# An antibody Fv against the acidic, helical face of a DUF1844 protein

The site on this bacterial DUF1844 domain-containing protein posed a problem of mixed chemistry. Its helices and an adjoining loop put aspartates and glutamates right beside methionines and leucines, so a binder had to cover greasy surface while compensating the carboxylates it pulled out of water.

Target sequence: MLVSYLSTTAMFQLGLLPGPGGERISPDLANARRTIDLLGVLERKTCGNLTAEEAQLLDDVLADLRMGYVEMENRLAKKRK

Starting Fv: VH: EVQLQQSGAELVKPGASVKLSCTASGFTYTSYYDHWVKQRPEQGLEWIGRINSVDGKTKYDPKFQGKATITADTSSNSAYLQLSSLTSEDTAVYYCSRSLPLSFLEYWGQGTLVTVSA VL: DIQMTQSPSSLSASLGGKVTITCKASQDVHIWLAWYQHKPGKGPRLLIHYISVLEPGIPSRFSGSGSGRDYSFSISNLEPEDIATYYCLQRYPLSTFGGGTKLEIK

Co-folded model of the target and the binder:
Amino acid sequence: MLVSYLSTTAMFQLGLLPGPGGERISPDLANARRTIDLLGVLERKTCGNLTAEEAQLLDDVLADLRMGYVEMENRLAKKRK
Amino acid sequence: EVQLQQSGAELVKPGASVKLSCTASGFTYTSYYDHWVKQRPEQGLEWIGRINSVDGKTKYDPKFQGKATITADTSSNSAYLQLSSLTSEDTAVYYCSRSLPLSFLEYWGQGTLVTVSA
Amino acid sequence: DIQMTQSPSSLSASLGGKVTITCKASQDVHIWLAWYQHKPGKGPRLLIHYISVLEPGIPSRFSGSGSGRDYSFSISNLEPEDIATYYCLQRYPLSTFGGGTKLEIK
């Protein structure tokens, strides 16, 4: 549950989900990074205390979020140029 | 226009292996997943697995562990599905699909028919 | 492993009508739910992602809703081109399709 809520929070911060009224939300890369880093801290602090399924889920979620962050960062950089 | 072009139909004997290919064109992202999906005759879609373009890690549905091997060549913008120890249960259309991170299977190939027959 | 139970397995409906298809997940899939249309001889087509967000170019007569384990997909004002098989998909943590719903129009 916590991983899912943090993942969803990061996705809002990356601008990938519409707001409550369907409006577009501007990307907030700084806060998205902080949320992703918090999940990374969670991974390290729980190392050795997770089931194989839990560890695999957290690894997959972090990989997905980190890749999504990079792609959004690149998209915004191209838009400015 | 993004296109996923799959290799042609295969007719193979039981016990053999086959390797299917999927090549993307018009795709400019460097981070993505390549997926493979199976559809047996008169059956629904089954997700086989995926490969991460950045680190090459694979994930499989447990039903396909030991049956399917997914590989990729990012320099040729291609992904591959190898099926081993073929049986009649492997007769199906196989689709490749590509997804962006945090997204869904957005881009699809045309499908490749594999027929396993003695 | 997340199981997706899609119902009904087949539907027959009239032009101009409305149909609703459901998917029930064995676990909460949060926002990670999508709906696909599949016609013979073609690859599947993504219609809706993140439960209710239409893909660009998809008519507004398609809709999705739901939360937790229970998700619905509807087509209103049915047209002949809507004859297809429809699938839900969850991608959290591994991807799983629903069993499919074959739609026919009288």

All structures and changes in binding were computed from predicted interfaces, not measured. Numbering is sequential along each chain, with no antibody scheme, and binder residues are marked heavy or light.

## The heavy-chain loops and the light CDR-L2 flank

Trial 1 combined heavy Pro101Phe and Leu102Arg in CDR-H3. Taken as a pair, the swaps were predicted to make the Fv bind far less tightly than the starting design. Heavy Pro101 had rested on target Met67, Gly68 and Glu71, while heavy Leu102 lay among Met11, Leu16, Asp64 and Leu65, its backbone hydrogen-bonded to Asp64. The variant could not be placed reliably on the target. A charge in that greasy pocket or a bulky ring against the helix could have been responsible, and neither was isolated.

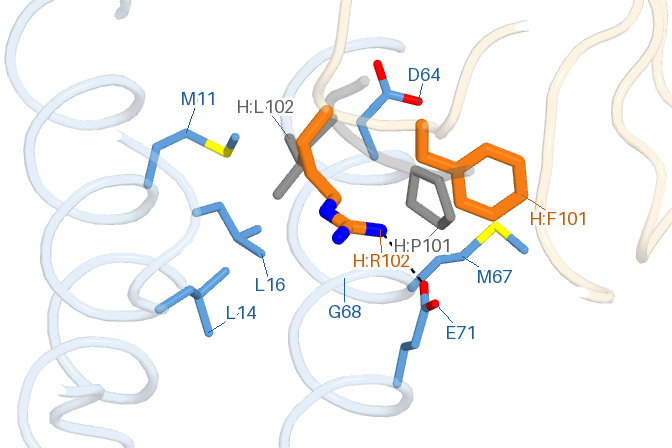
Heavy Pro101Phe and Leu102Arg, with old side chains in gray, new ones in orange, and target residues including Met11, Asp64 and Met67 in blue. Here and below, any dashes link polar atoms that lie close in one sampled model; the description keeps to bonds found in a majority of the models.

Trial 2 was heavy Ser31Arg, in CDR-H1. My read of the prediction: probably no real difference in affinity. The serine had touched target Met67 and hydrogen-bonded to Glu71 through both backbone and side chain. Arginine gave up Glu71 and lay along Met67 and Val70, perhaps trading polar bonds for an equal worth of packing.

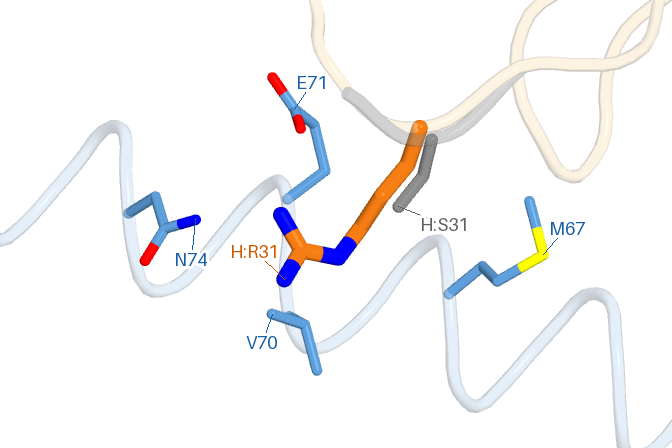
Heavy Ser31Arg beside target Met67, Val70, Glu71 and Asn74.

Where trial 3 made light Tyr50Leu, in CDR-L2, predicted affinity slipped. Leucine still reached target Met11 and Leu17, as the ring had, but contacts shifted elsewhere. Heavy CDR-H1 picked up target Arg75, while heavy Val54, Pro101 and Leu102 lost Met67, Gly68 and Leu16, respectively. The cost may have come from that wider rearrangement.

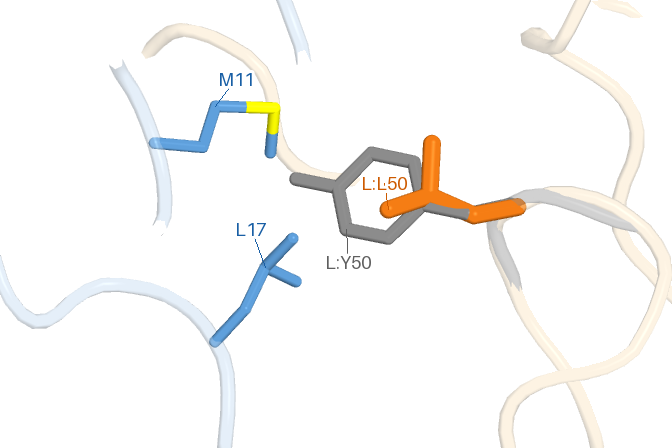
Light Tyr50Leu near target Met11 and Leu17, with the old binder laid onto the new pose.

Taken alone, heavy Tyr29Asn in trial 4 was expected to bind about as tightly as the best design so far, still the starting Fv. The CDR-H1 tyrosine had leaned against target Glu71, and asparagine hydrogen-bonded to it instead. Apparently a small polar contact could stand in for the ring.

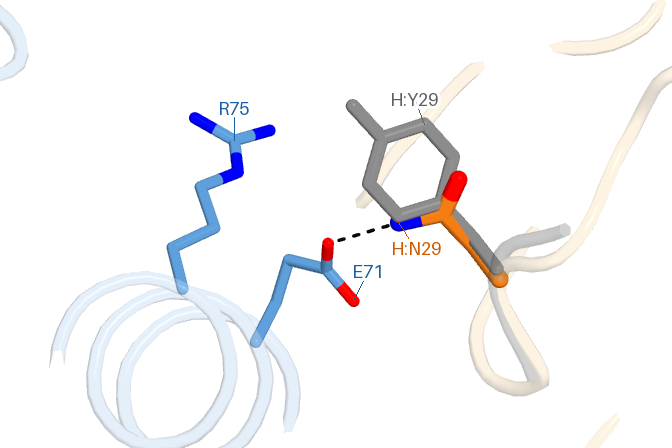
Heavy Tyr29Asn with target Glu71 and Arg75.

## Around target Asp64 and Met11

Trial 5 paired heavy Tyr33Arg in CDR-H1 with light Tyr92Arg in CDR-L3. I read the computed affinity as probably unchanged. Heavy Tyr33 had hydrogen-bonded to target Asp64 and covered Met67, and its replacement kept only Asp64, as a salt bridge. Light Arg92 held on to target Leu57 but lost the tyrosine's contact with Val61. The ion pair may simply have offset the lost packing.

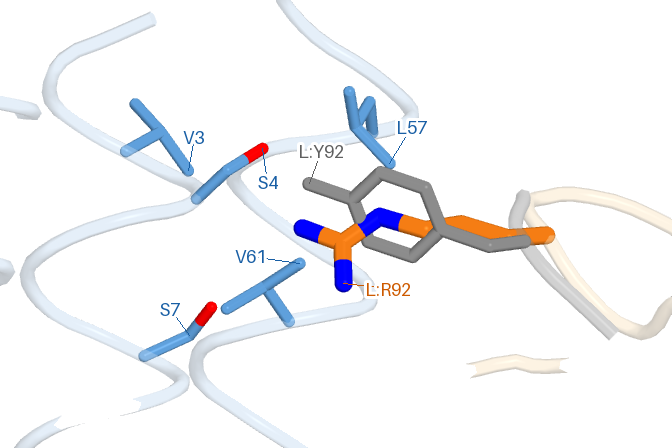
Light Tyr92Arg among target Ser4, Ser7, Leu57 and Val61.

With heavy Leu102Phe in trial 6, modelled affinity fell. The ring kept the backbone bond to target Asp64 and the contacts with Met11 and Leu65, but touched Val61 in place of Leu16. Farther off, heavy Ser31 let go of target Glu71 and light His30 lost its bond to Ser4, although heavy Lys59 gained a salt bridge to Asp59. I suspect the pocket took the larger ring only by shifting the Fv.

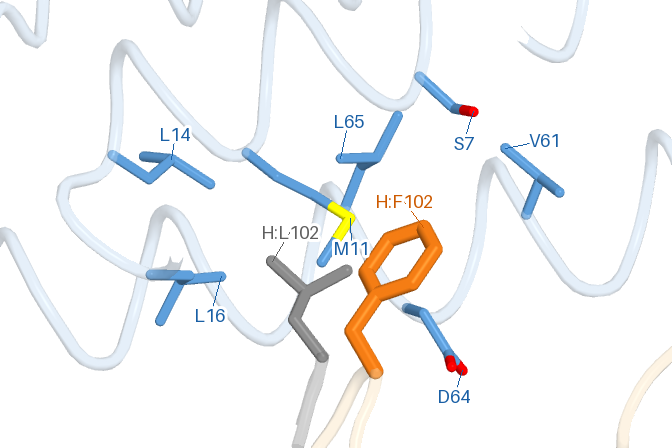
Heavy Leu102Phe with target Met11, Leu16, Val61, Asp64 and Leu65.

On its own, heavy Pro101His in trial 7 was predicted to match the best design so far. Histidine lay against target Asp64 and Met67, where proline had covered Met67, Gly68 and Glu71. Heavy Ser31 lost its bonds to Glu71, while heavy Leu102 gained Gly68 and light Tyr92 bonded to Asp64. This tolerance of a larger ring hinted that the arginine had been the greater problem in trial 1, though histidine is an imperfect proxy for phenylalanine.

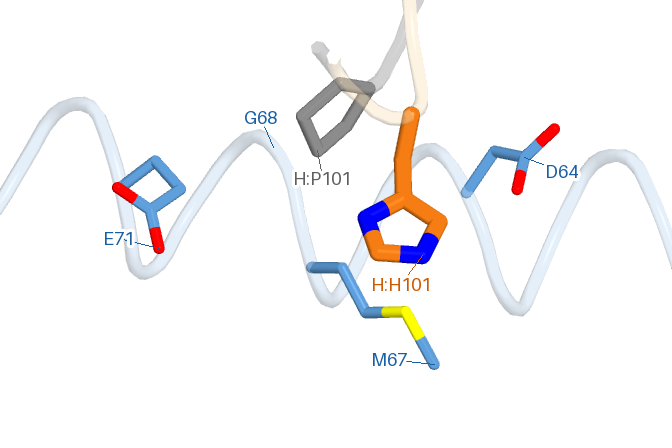
Heavy Pro101His beside target Asp64, Met67, Gly68 and Glu71.

Trial 8 tried light Ile31Glu, in CDR-L1. My read: probably no real change in predicted binding. Isoleucine had touched target Met11 and Leu17. Glutamate kept Leu17 and exchanged Met11 for a hydrogen bond to Thr8, which presumably helped pay for bringing a carboxylate so close.

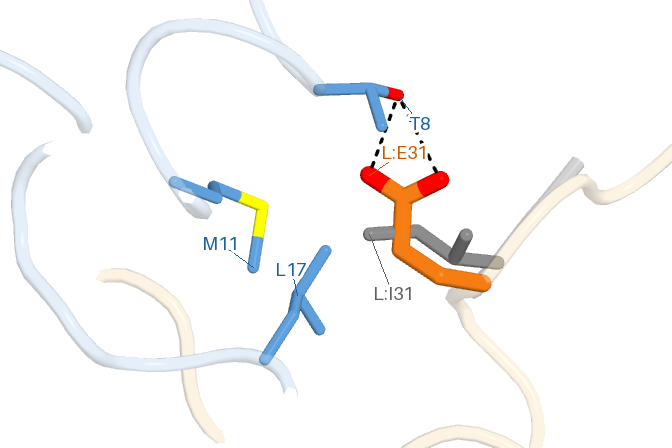
Light Ile31Glu with target Thr8, Met11 and Leu17.

Where trial 9 introduced light Tyr50Gly, computed affinity dropped. With no side chain, the position lost target Met11 and Leu17 and made no lasting contact. Heavy Ser31 also came off target Glu71, and heavy Val54 off Met67, despite a few new contacts elsewhere. Uncovering the hydrophobic patch plausibly let the Fv settle less favorably.

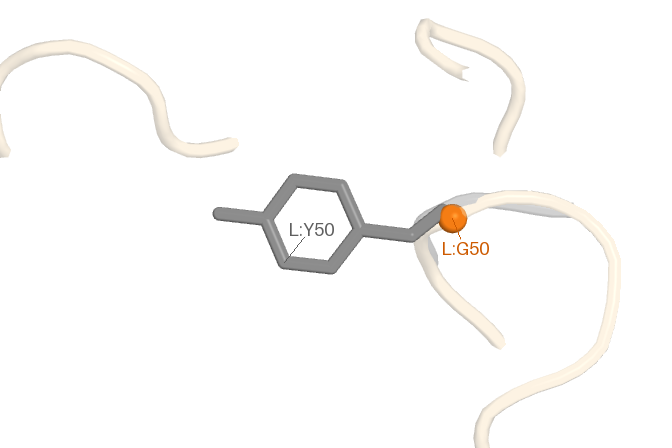
Light Tyr50Gly, with the old binder laid onto the new pose and no target residue near enough to draw.

## Light CDR-L3 and the length of the acidic helix

Taken alone, light Pro93Phe in trial 10 was predicted to bind more tightly than the best design so far. Proline had reached only target Leu57, whereas phenylalanine spread across Glu53, Gln56 and Leu57, although light Tyr92 lost Val61. Glutamate and glutamine have methylene groups that a ring can lie on, and covering them probably supplied the gain. The swap was carried forward.

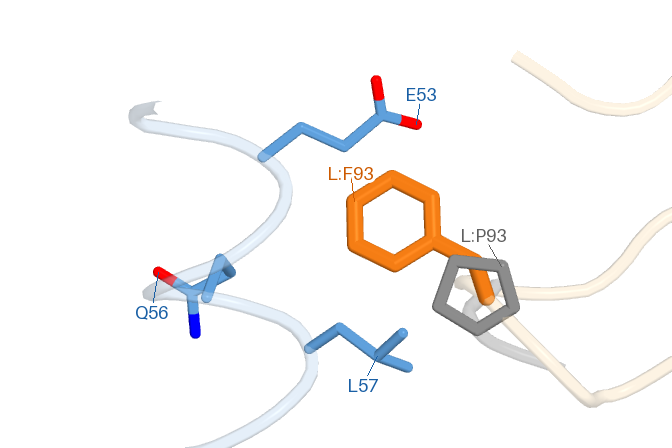
Light Pro93Phe against target Glu53, Gln56 and Leu57.

Trial 11 added heavy Ser31Thr and Leu102Asn to that design. My read of the model: probably a loss in affinity. Threonine kept target Met67 but dropped the serine's bonds to Glu71. Asparagine retained the leucine's contacts with Leu16, Asp64 and Leu65, and even added a hydrogen bond to the Asp64 backbone. Burying an amide among leucines may have cost more than that bond returned, but the two swaps could not be separated.

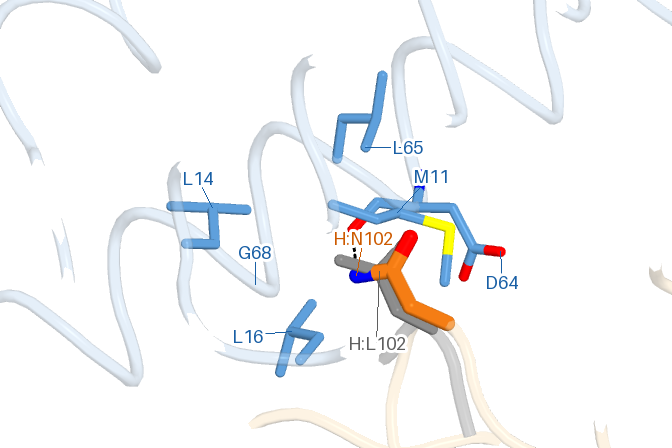
Heavy Leu102Asn among target Met11, Leu16, Asp64 and Leu65.

Where trial 12 made heavy Tyr29Arg and light Leu94Gly together, predicted affinity climbed. Arginine kept the tyrosine's contact with target Glu71 and added a salt bridge, despite the like charge of target Arg75 nearby. Heavy Ser31 meanwhile lost its bonds to Glu71. Light position 94, in CDR-L3, had no stable target contact before or after. The salt bridge was the visible explanation, but glycine could have acted through loop shape, so neither earned sole credit. Both were kept.

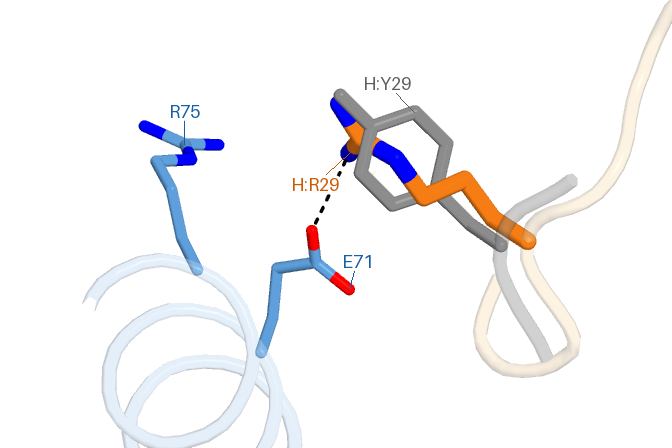
Heavy Tyr29Arg with target Glu71 and Arg75.

## The hydrophobic pocket and its light-chain rim

By itself, heavy Leu102Ile in trial 13 was expected to bind as tightly as the best design so far. Isoleucine reproduced the contacts with target Met11, Leu16, Asp64, Leu65 and Gly68, backbone bond included. The pocket seemed indifferent to branching at this size and greasiness, and leucine stayed.

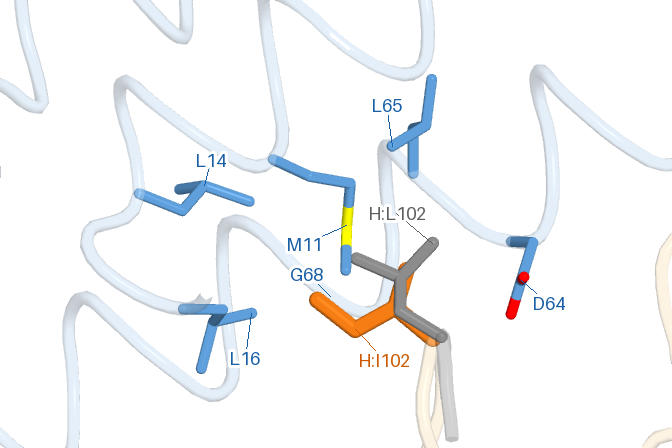
Heavy Leu102Ile among target Met11, Leu16, Asp64, Leu65 and Gly68.

Trial 14 was light His30Ser, in CDR-L1. I read the prediction as a probable gain in affinity. Histidine had touched and hydrogen-bonded to target Ser4, whereas serine only grazed Ser4 and Thr8. The contacts did not explain the improvement. The swap was carried forward.

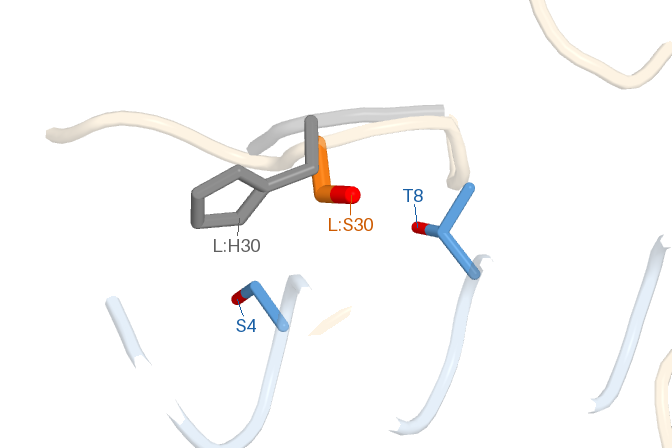
Light His30Ser near target Ser4 and Thr8.

When trial 15 repeated light Tyr50Leu on this newer design, modelled affinity was preserved. Leucine again took over the tyrosine's contacts with target Met11 and Leu17, but this time nothing shifted elsewhere. The swaps acquired since trial 3 may have steadied the pose enough to tolerate a smaller side chain. Tyrosine was retained.

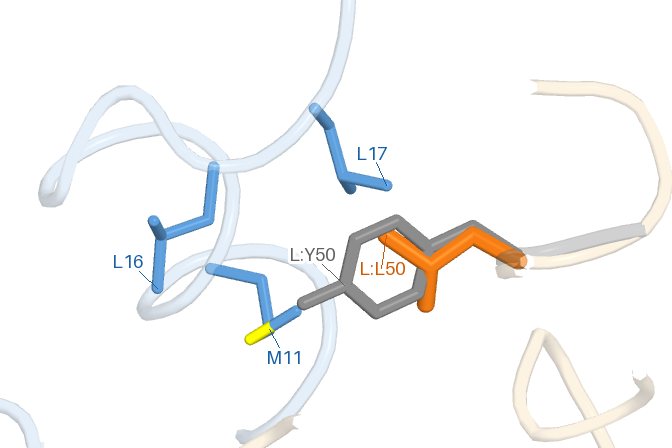
Light Tyr50Leu with target Met11, Leu16 and Leu17.

Taken together, heavy Ser31Pro and Leu102Trp in trial 16 were predicted to weaken binding relative to the best design so far. Proline kept target Met67 but lost Glu71. Tryptophan still touched Met11, Leu16 and Gly68, yet left Asp64 and Leu65 for Met67 and Glu71, giving up the backbone bond. The salt bridge from heavy Arg29 also disappeared. An oversized indole would fit the earlier phenylalanine result at this position, though the proline may have contributed.

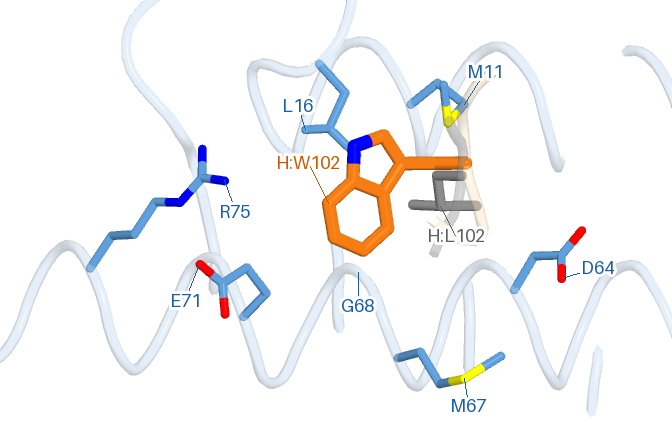
Heavy Leu102Trp with target Met11, Leu16, Asp64, Met67 and Glu71.

## The whole interface

The best design overall came from trial 14 and carried heavy Tyr29Arg with light His30Ser, Pro93Phe and Leu94Gly. Its predicted binding was far better than that of the starting Fv, and its interface was modelled with confidence.

Final Fv: VH: EVQLQQSGAELVKPGASVKLSCTASGFTRTSYYDHWVKQRPEQGLEWIGRINSVDGKTKYDPKFQGKATITADTSSNSAYLQLSSLTSEDTAVYYCSRSLPLSFLEYWGQGTLVTVSA VL: DIQMTQSPSSLSASLGGKVTITCKASQDVSIWLAWYQHKPGKGPRLLIHYISVLEPGIPSRFSGSGSGRDYSFSISNLEPEDIATYYCLQRYFGSTFGGGTKLEIK

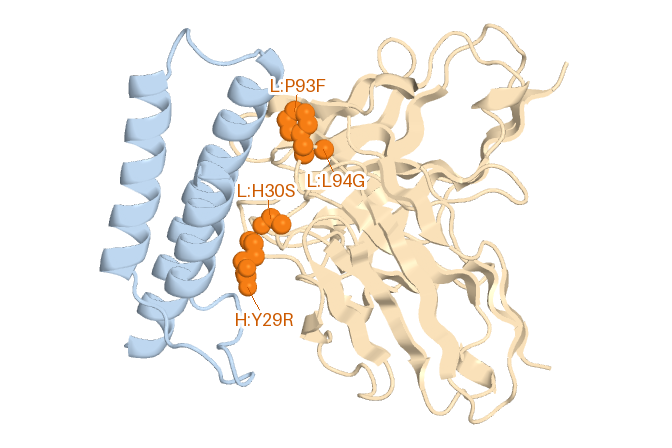
The whole final complex, with the target in pale blue, the binder in pale orange, and side chains that differ from the start as orange spheres.

At the center, the predictions favored a medium-sized aliphatic residue at heavy 102, leucine or isoleucine, seated among target Met11, Leu16 and Leu65 with its backbone bonded to Asp64. They favored phenylalanine over proline at light 93, across target Glu53, Gln56 and Leu57. Light 50 needed hydrophobic cover for target Met11 and Leu17, and tyrosine was more dependable there than leucine.

Around that core, the favored design met the target's acids with bases: heavy Lys57 at Asp59, heavy Arg50 and Lys59 at Asp60, light Arg91 at Asp64, and heavy Arg29 at Glu71. Of those positions only the last was varied, and its gain came jointly with light Gly94. Serine was preferred to histidine at light 30, while heavy 31, heavy 101 and light 31 each tolerated a quite different residue.

The predictions argued against stripping light 50 to glycine and against an aromatic at heavy 102. Polar or charged residues at heavy 102 also looked unfavorable, though they were tried only in paired swaps. An extra hydrogen bond or salt bridge was no guarantee of better predicted affinity, particularly when it displaced existing packing.